A minibinder against dynein light chain

The starting design was a 73-residue minibinder modelled against dynein light chain from Tilletia. Its fourth strand lay alongside a target strand, and its helix rested against the neighboring surface. All structures and binding effects here were computed, and none was measured.

Target sequence: MSATNDSLLGSGPQPSGASTSSASTAGVAGLGAGSAGAPPPQPQQQQSAVIKNVDMTEEMQKSVIEIAAAALNQFSVEKDVAAHVKRTLDTQFGPTWHAVVGKNYGSYVTHETRHFIYFYIGPMAFLLWRA

Starting design: MPPYIKKVISDDVQAEIYYDEDDKIYYSTLTKKRIDEDGDEIDVKARLWYKDDGDDDDIENLISQFLDLAKLN

Along the fourth strand, the binder's K45, R47 and W49 formed backbone hydrogen bonds with target T110, Y108 and G106, respectively, while L48 nestled against target V100, Y105 and S107. From the binder's helix, N61 and Q65 hydrogen-bonded to the backbone of target V101, and L62 leaned on target Y105. Each new design was made from the best so far, called the working design. All substitutions were in the binder, and target residues are labelled as such.

By the calculations, the first design, R34L with W49S and N61T, appeared to compromise binding severely. R34, in the third strand, had hydrogen-bonded to the backbone of target A131, W49 had covered target G106, S107 and Y108, and N61 had reached target V101. Leucine has no side-chain hydrogen bond donor, serine lacks tryptophan's broad ring, and threonine lacks asparagine's amide. The variant could not be placed reliably on the target, and any of these losses might have been responsible.

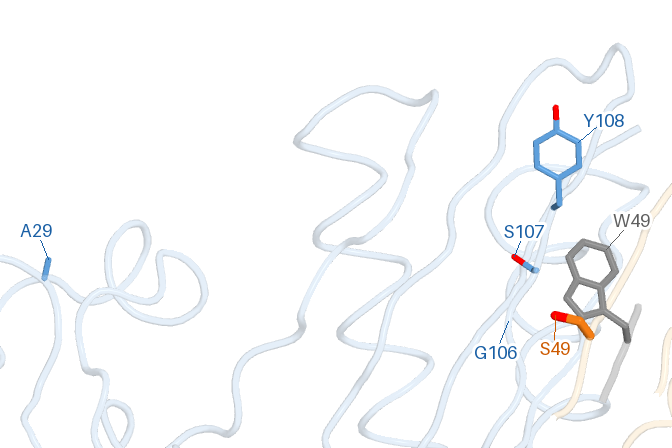
W49S is shown with the old side chain in gray, the new one in orange, and target A29, G106, S107 and Y108 in blue. Here and below, any dashes link polar atoms that lie close in one sampled model; the text goes by what most predictions agree on, which may be fewer bonds.

For K45V, Q65E and L72S together, the predicted outcome was a large loss of affinity. K45 had rested against target T110 and Q65 against target K79 and V100, while loop residue L72 had no lasting contact. No dependable bound arrangement emerged. Glutamate cannot donate a hydrogen bond as glutamine does, so losing the link to target V101 was one possible cause.

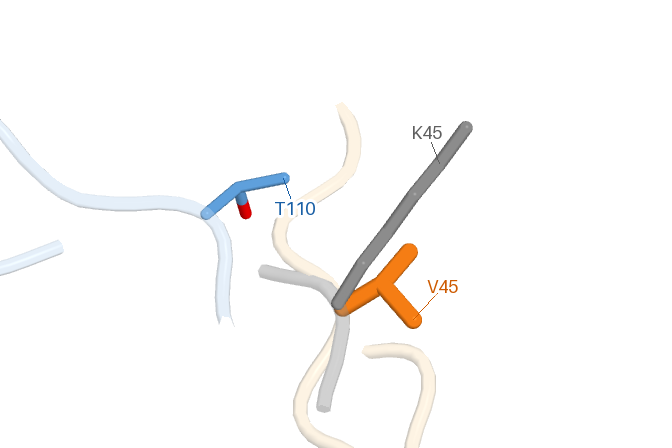
K45V is shown beside target T110, with the variant overlaid on the earlier design's pose.

When R34T was introduced into the working design, predicted binding declined. Arginine had reached the backbone of target A131, at the very end of that chain, whereas threonine made no persistent contact. Its hydroxyl can form hydrogen bonds, but the side chain was probably too short to span the gap.

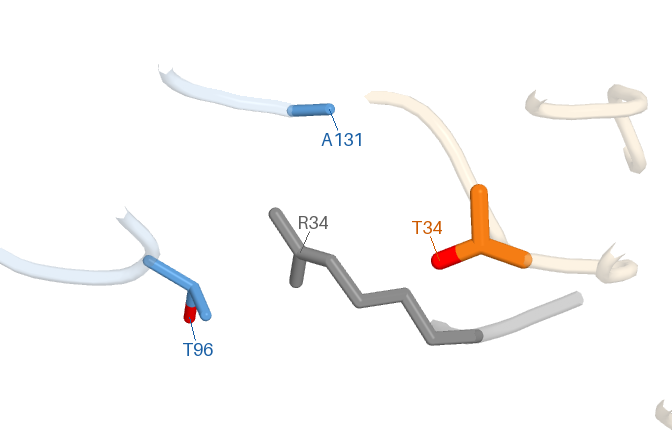
R34T is shown with target T96 and A131.

L48E was computed to be strongly unfavorable for binding. Leucine had fitted against target V100, Y105 and S107 from the middle of the paired strand, and with glutamate there was no convincing complex. Burying a charge against this largely nonpolar patch would strip it of water with little compensation, which likely explained the loss.

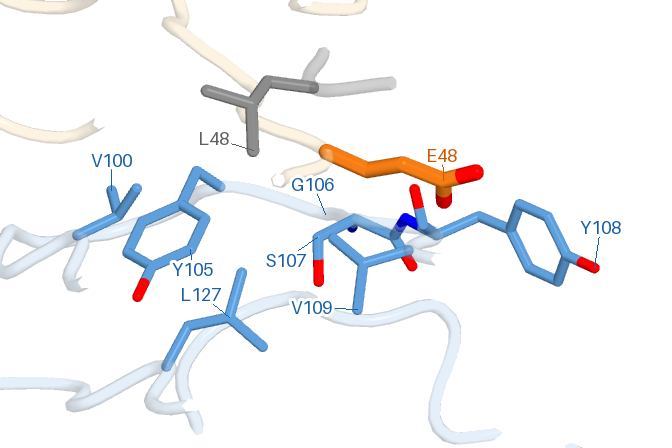
L48E is overlaid on the earlier design's pose, among target residues including V100, Y105, S107 and L127.

I'd call G54Q a predicted winner for binding the target. Glycine, in the loop after the fourth strand, had made no regular contact, but glutamine hydrogen-bonded to the backbone of target N104. A long polar side chain seemed to suit this spot, within reach of a target loop. G54Q was carried forward into the working design.

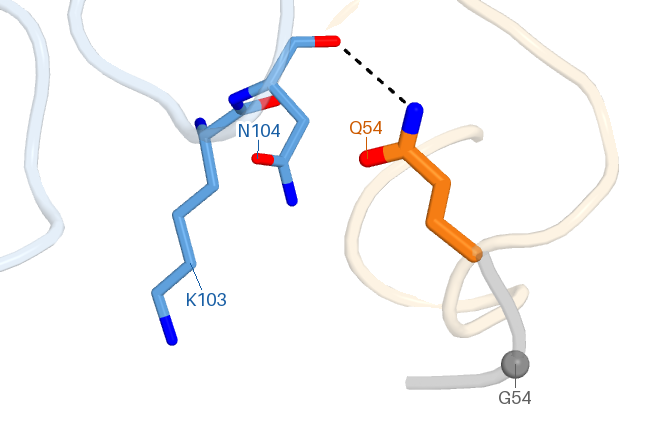
G54Q is shown with target K103 and N104.

In the models, E37Y with D38T and L62M appeared to compromise binding. Loop positions 37 and 38 had no sustained contact before or after, and methionine lay against target Y105 as leucine had. The contacts therefore did not explain the decline, and the working design stayed as it was.

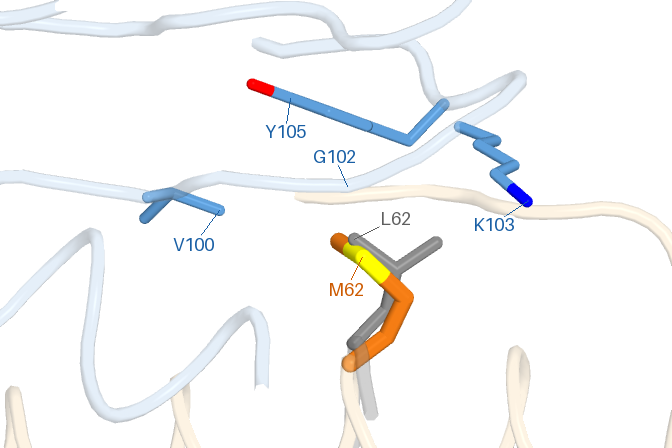
L62M is shown with target V100, G102, K103 and Y105.

For R47P, the prediction was a steep loss of affinity. The backbone of R47 had paired with target Y108, and the proline variant found no reliable placement. Proline lacks a backbone amide hydrogen and restricts the chain's shape, so it probably disrupted the pairing of the strands.

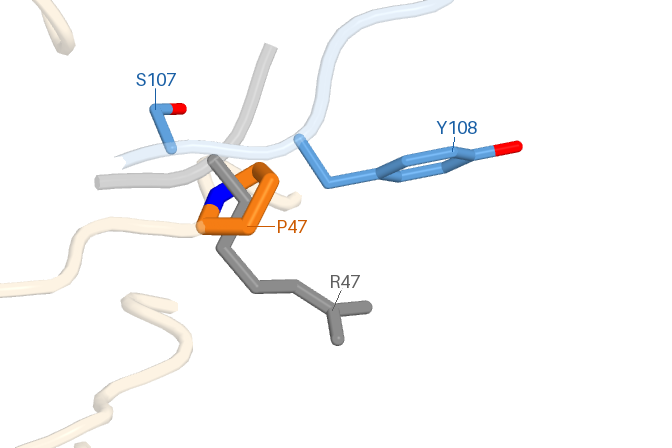
R47P is shown with target S107 and Y108.

When E37D, D40E and Q65M were introduced, modelled binding declined. Positions 37 and 40 kept their charge and still made no stable contact. In the helix, M65 settled against target E78, A82, V100 and V101, but gave up glutamine's hydrogen bond to target V101 and its contact with target K79. Nonpolar packing may have been a poor replacement for that bond, although Q65M was not examined alone.

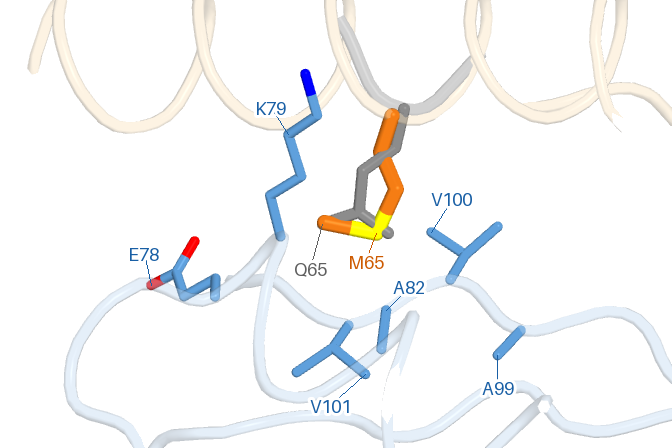
Q65M is shown with target E78, K79, A82, A99, V100 and V101.

The combination of P2I, I17V and K24R was predicted to be unfavorable for binding. These positions lay in the opening loop, second strand and third strand, and none engaged the target consistently in either form. An effect on the binder's own fold was possible, but the contacts offered no explanation.

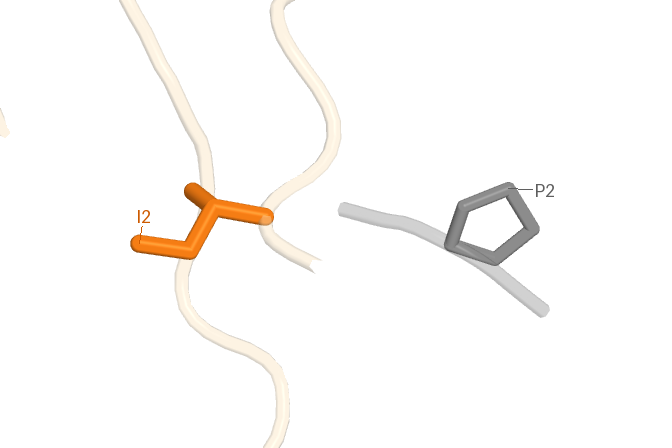
P2I is shown with the old binder overlaid on the new pose and no target residue near enough to draw.

I'd call W49S with D58Y and L69M a heavy loser in predicted binding. In the working design, W49 had touched target L8 as well as target G106 through Y108. In the helix, L69 had met target W129, and D58 had sat near the like charge of target E78. Removing that repulsion might have helped, yet no trustworthy complex resulted. Both designs containing W49S had now fared badly, which cast suspicion on it without isolating it.

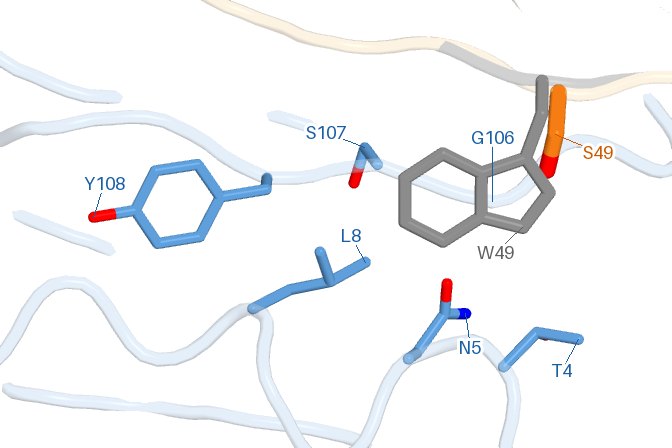
W49S is overlaid on the earlier design's pose, with target T4, N5, L8, G106, S107 and Y108.

According to the calculations, K45L appeared to weaken binding. Leucine preserved the backbone pairing with target T110 but lost lysine's packing against it. Elsewhere, R34 and V44 both let go of target A131, while V44 picked up target Y108 and T110, and L69 met target H98. The long, unbranched lysine may have helped seat this end of the strand, and the new contacts apparently did not compensate.

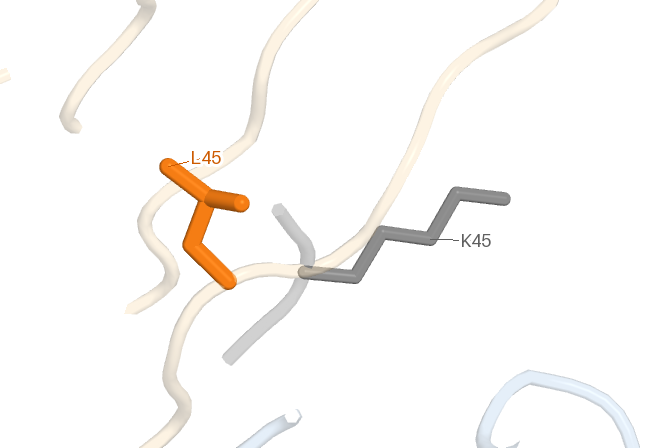
K45L is shown with the old binder superimposed on the new pose and no target residue within drawing distance.

For A46Y, the predicted outcome was a large loss of affinity. Alanine, in the fourth strand, had sat against target W129, and tyrosine touched both that residue and target V109. However, R34 and V44 lost target A131, and K45 no longer packed against target T110. The bulky ring probably wedged this end of the interface apart, costing its neighbors more than it gained.

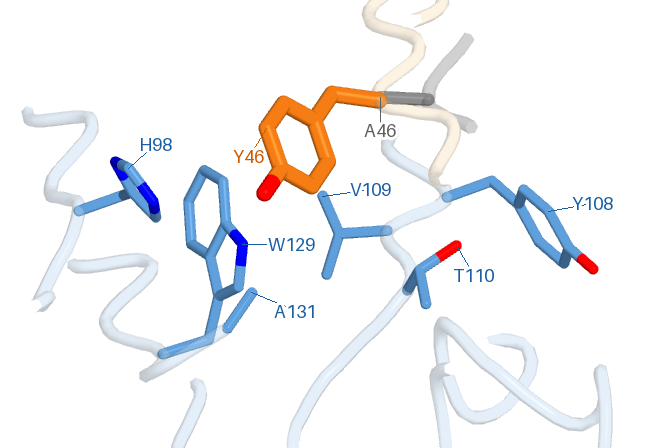
A46Y is shown with the old binder overlaid on the new pose, near target residues including V109, T110, W129 and A131.

When R47K was introduced into the working design, computed binding declined. Lysine retained both the positive charge and the backbone hydrogen bonding with target Y108. The contacts did not reveal why this conservative substitution did worse.

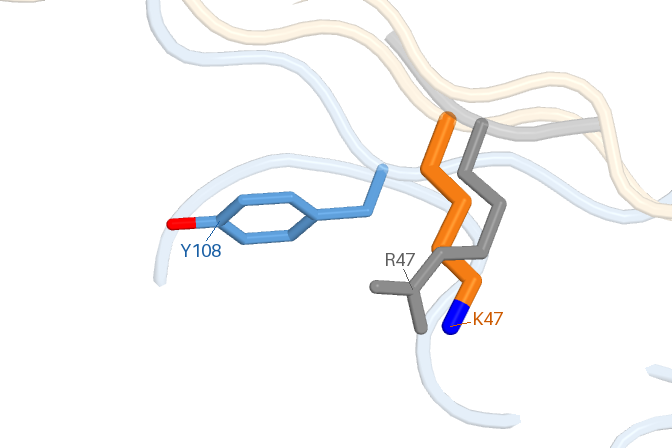
R47K is shown beside target Y108.

E37D with V44R and N61R was predicted to be highly unfavorable for binding. E37 had no regular partner on the target, but V44 had lain against target A131, and N61 had touched target E78 while bonding to target V101. Arginine at 61 might have been attracted to that glutamate, but the variant could not be positioned with confidence. Long, charged side chains may have crowded sites that had held compact ones.

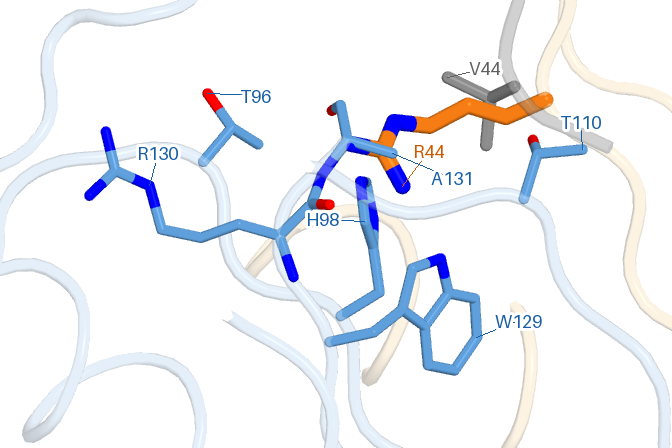
V44R is overlaid on the earlier design's pose, near target residues including H98, T110, W129, R130 and A131.

I'd call R34K with N61I and L62Y a predicted loser for binding, by a wide margin. The original residues had engaged target A131, V101 and Y105, respectively, and the new complex was too uncertain to interpret. Lysine shortened the reach at 34, isoleucine removed the amide at 61, and tyrosine added bulk at 62. Each was a plausible cost, but they could not be separated.

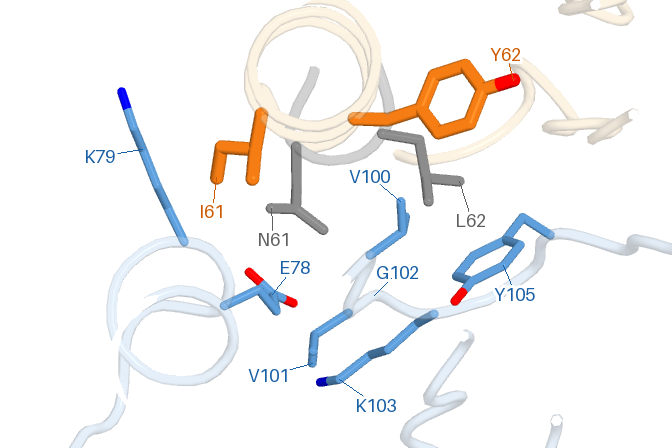
N61I and L62Y are shown among target residues including E78, K79, V101 and Y105.

By the calculations, I25M with R47E and K71V appeared to boost binding. E47 kept the backbone pairing with target Y108 and also packed against that residue. Positions 25, in the third strand, and 71, in the helix, had no lasting contact before or after. Elsewhere, N73 gained a backbone hydrogen bond to target K86, while Q65 lost its packing against target V100. R47E was the only substitution directly at the interface, but the gain belonged to the group, and all three joined G54Q in the working design.

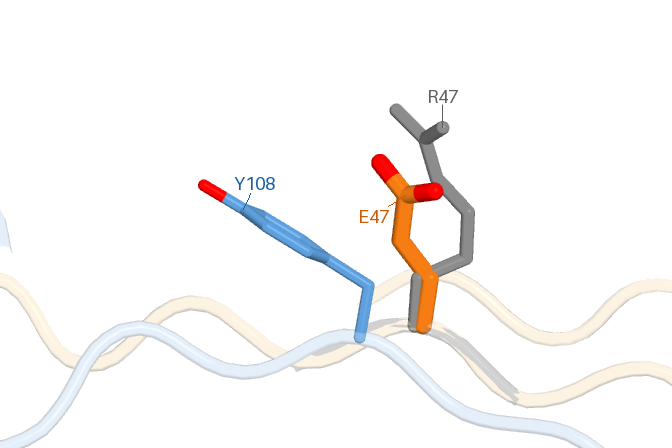
R47E is shown beside target Y108.

For W49Y, the predicted outcome was a loss of affinity. Tyrosine maintained the backbone bond to target G106 and still covered target G106 and S107, but no longer reached target Y108. Although Q65 regained target V100, the result suggested that tryptophan's larger ring system suited this stretch better than a single ring.

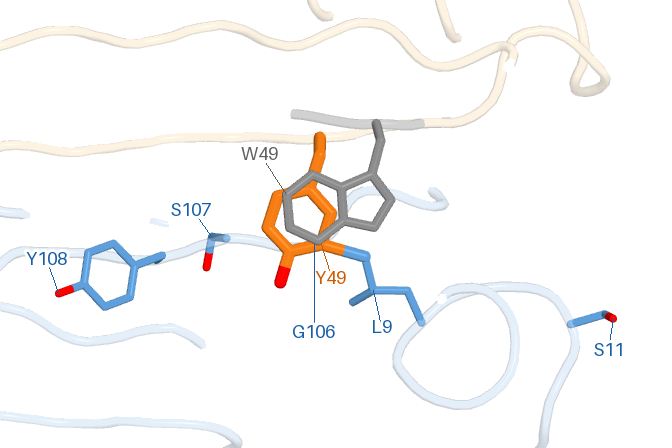
W49Y is shown with target L9, S11, G106, S107 and Y108.

When I42V, E47A and D58V were introduced, predicted binding fell sharply. Position 42, in the fourth strand, lost its faint contact with target A131, and A47 only grazed target S107 through V109, without the former backbone pairing. Valine at 58 removed the like charge near target E78, but N61 lost its hold on target E78 and V101. Strand and helix both seemed to have loosened, with no single substitution identifiable as the cause.

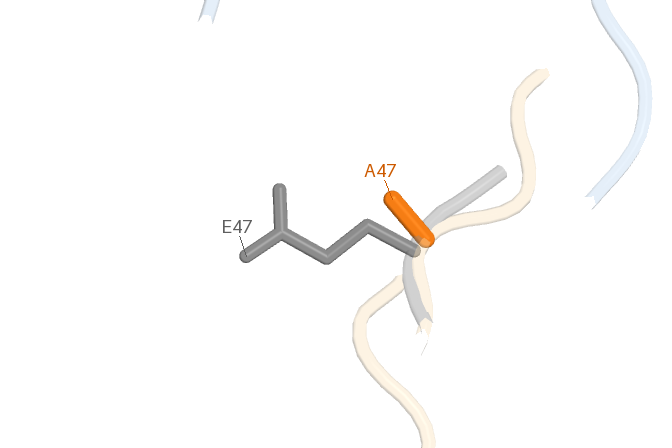
E47A is shown with the old binder overlaid on the new pose and no target residue close enough to appear.

P3K with K45L and N61D was computed to be very unfavorable for binding. Loop position 3 still made no consistent contact. As before, L45 kept its backbone pairing but not its packing with target T110, and R34 and V44 lost target A131. D61 traded the hydrogen bond to target V101 for one to the backbone of target K79 and put a negative charge beside target E78, which may have compounded the damage. N73 also lost target K86, and new contacts from V44 to target T110 and L69 to target H98 did not rescue the design.

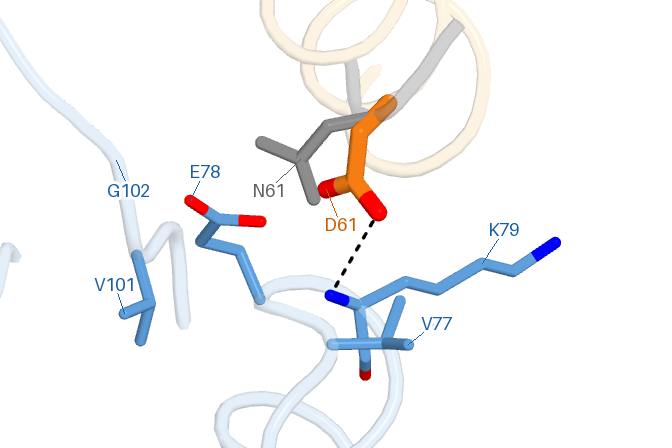
N61D is shown with target V77, E78, K79, V101 and G102.

The best design overall carried I25M, R47E, G54Q and K71V. It was predicted to bind far better than the starting design, and its confidently modelled interface included a salt bridge between the binder's D68 and target K79.

Final design: MPPYIKKVISDDVQAEIYYDEDDKMYYSTLTKKRIDEDGDEIDVKAELWYKDDQDDDDIENLISQFLDLAVLN

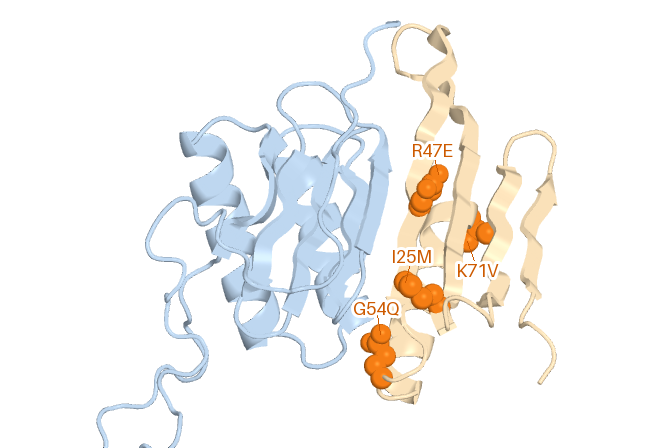
The whole final complex is shown with the target in pale blue, the binder in pale orange, and side chains that differ from the start as orange spheres.

Against this target, the predictions favored a binder strand paired through positions 45, 47 and 49 with target T110, Y108 and G106. Along it, they preferred lysine to leucine at 45, a small residue at 46, nonpolar leucine at 48 and tryptophan's broad ring at 49. Glutamate at 47 was favored as part of a group. At either end of the strand, long polar side chains were preferred where they could reach the target's backbone, with R34 meeting target A131 and Q54 meeting target N104.

On the helix, the best models kept amides at 61 and 65 for target V101, and leucines at 62 and 69 for target Y105 and W129, though these positions were only ever changed in combination. The predictions argued against proline in the paired strand, bulk at 46, a negative charge at 48, a smaller side chain at 49 and, less certainly, an acid at 61 beside target E78. They favored added contacts when the strand pairing and the surrounding hydrogen bonds stayed intact.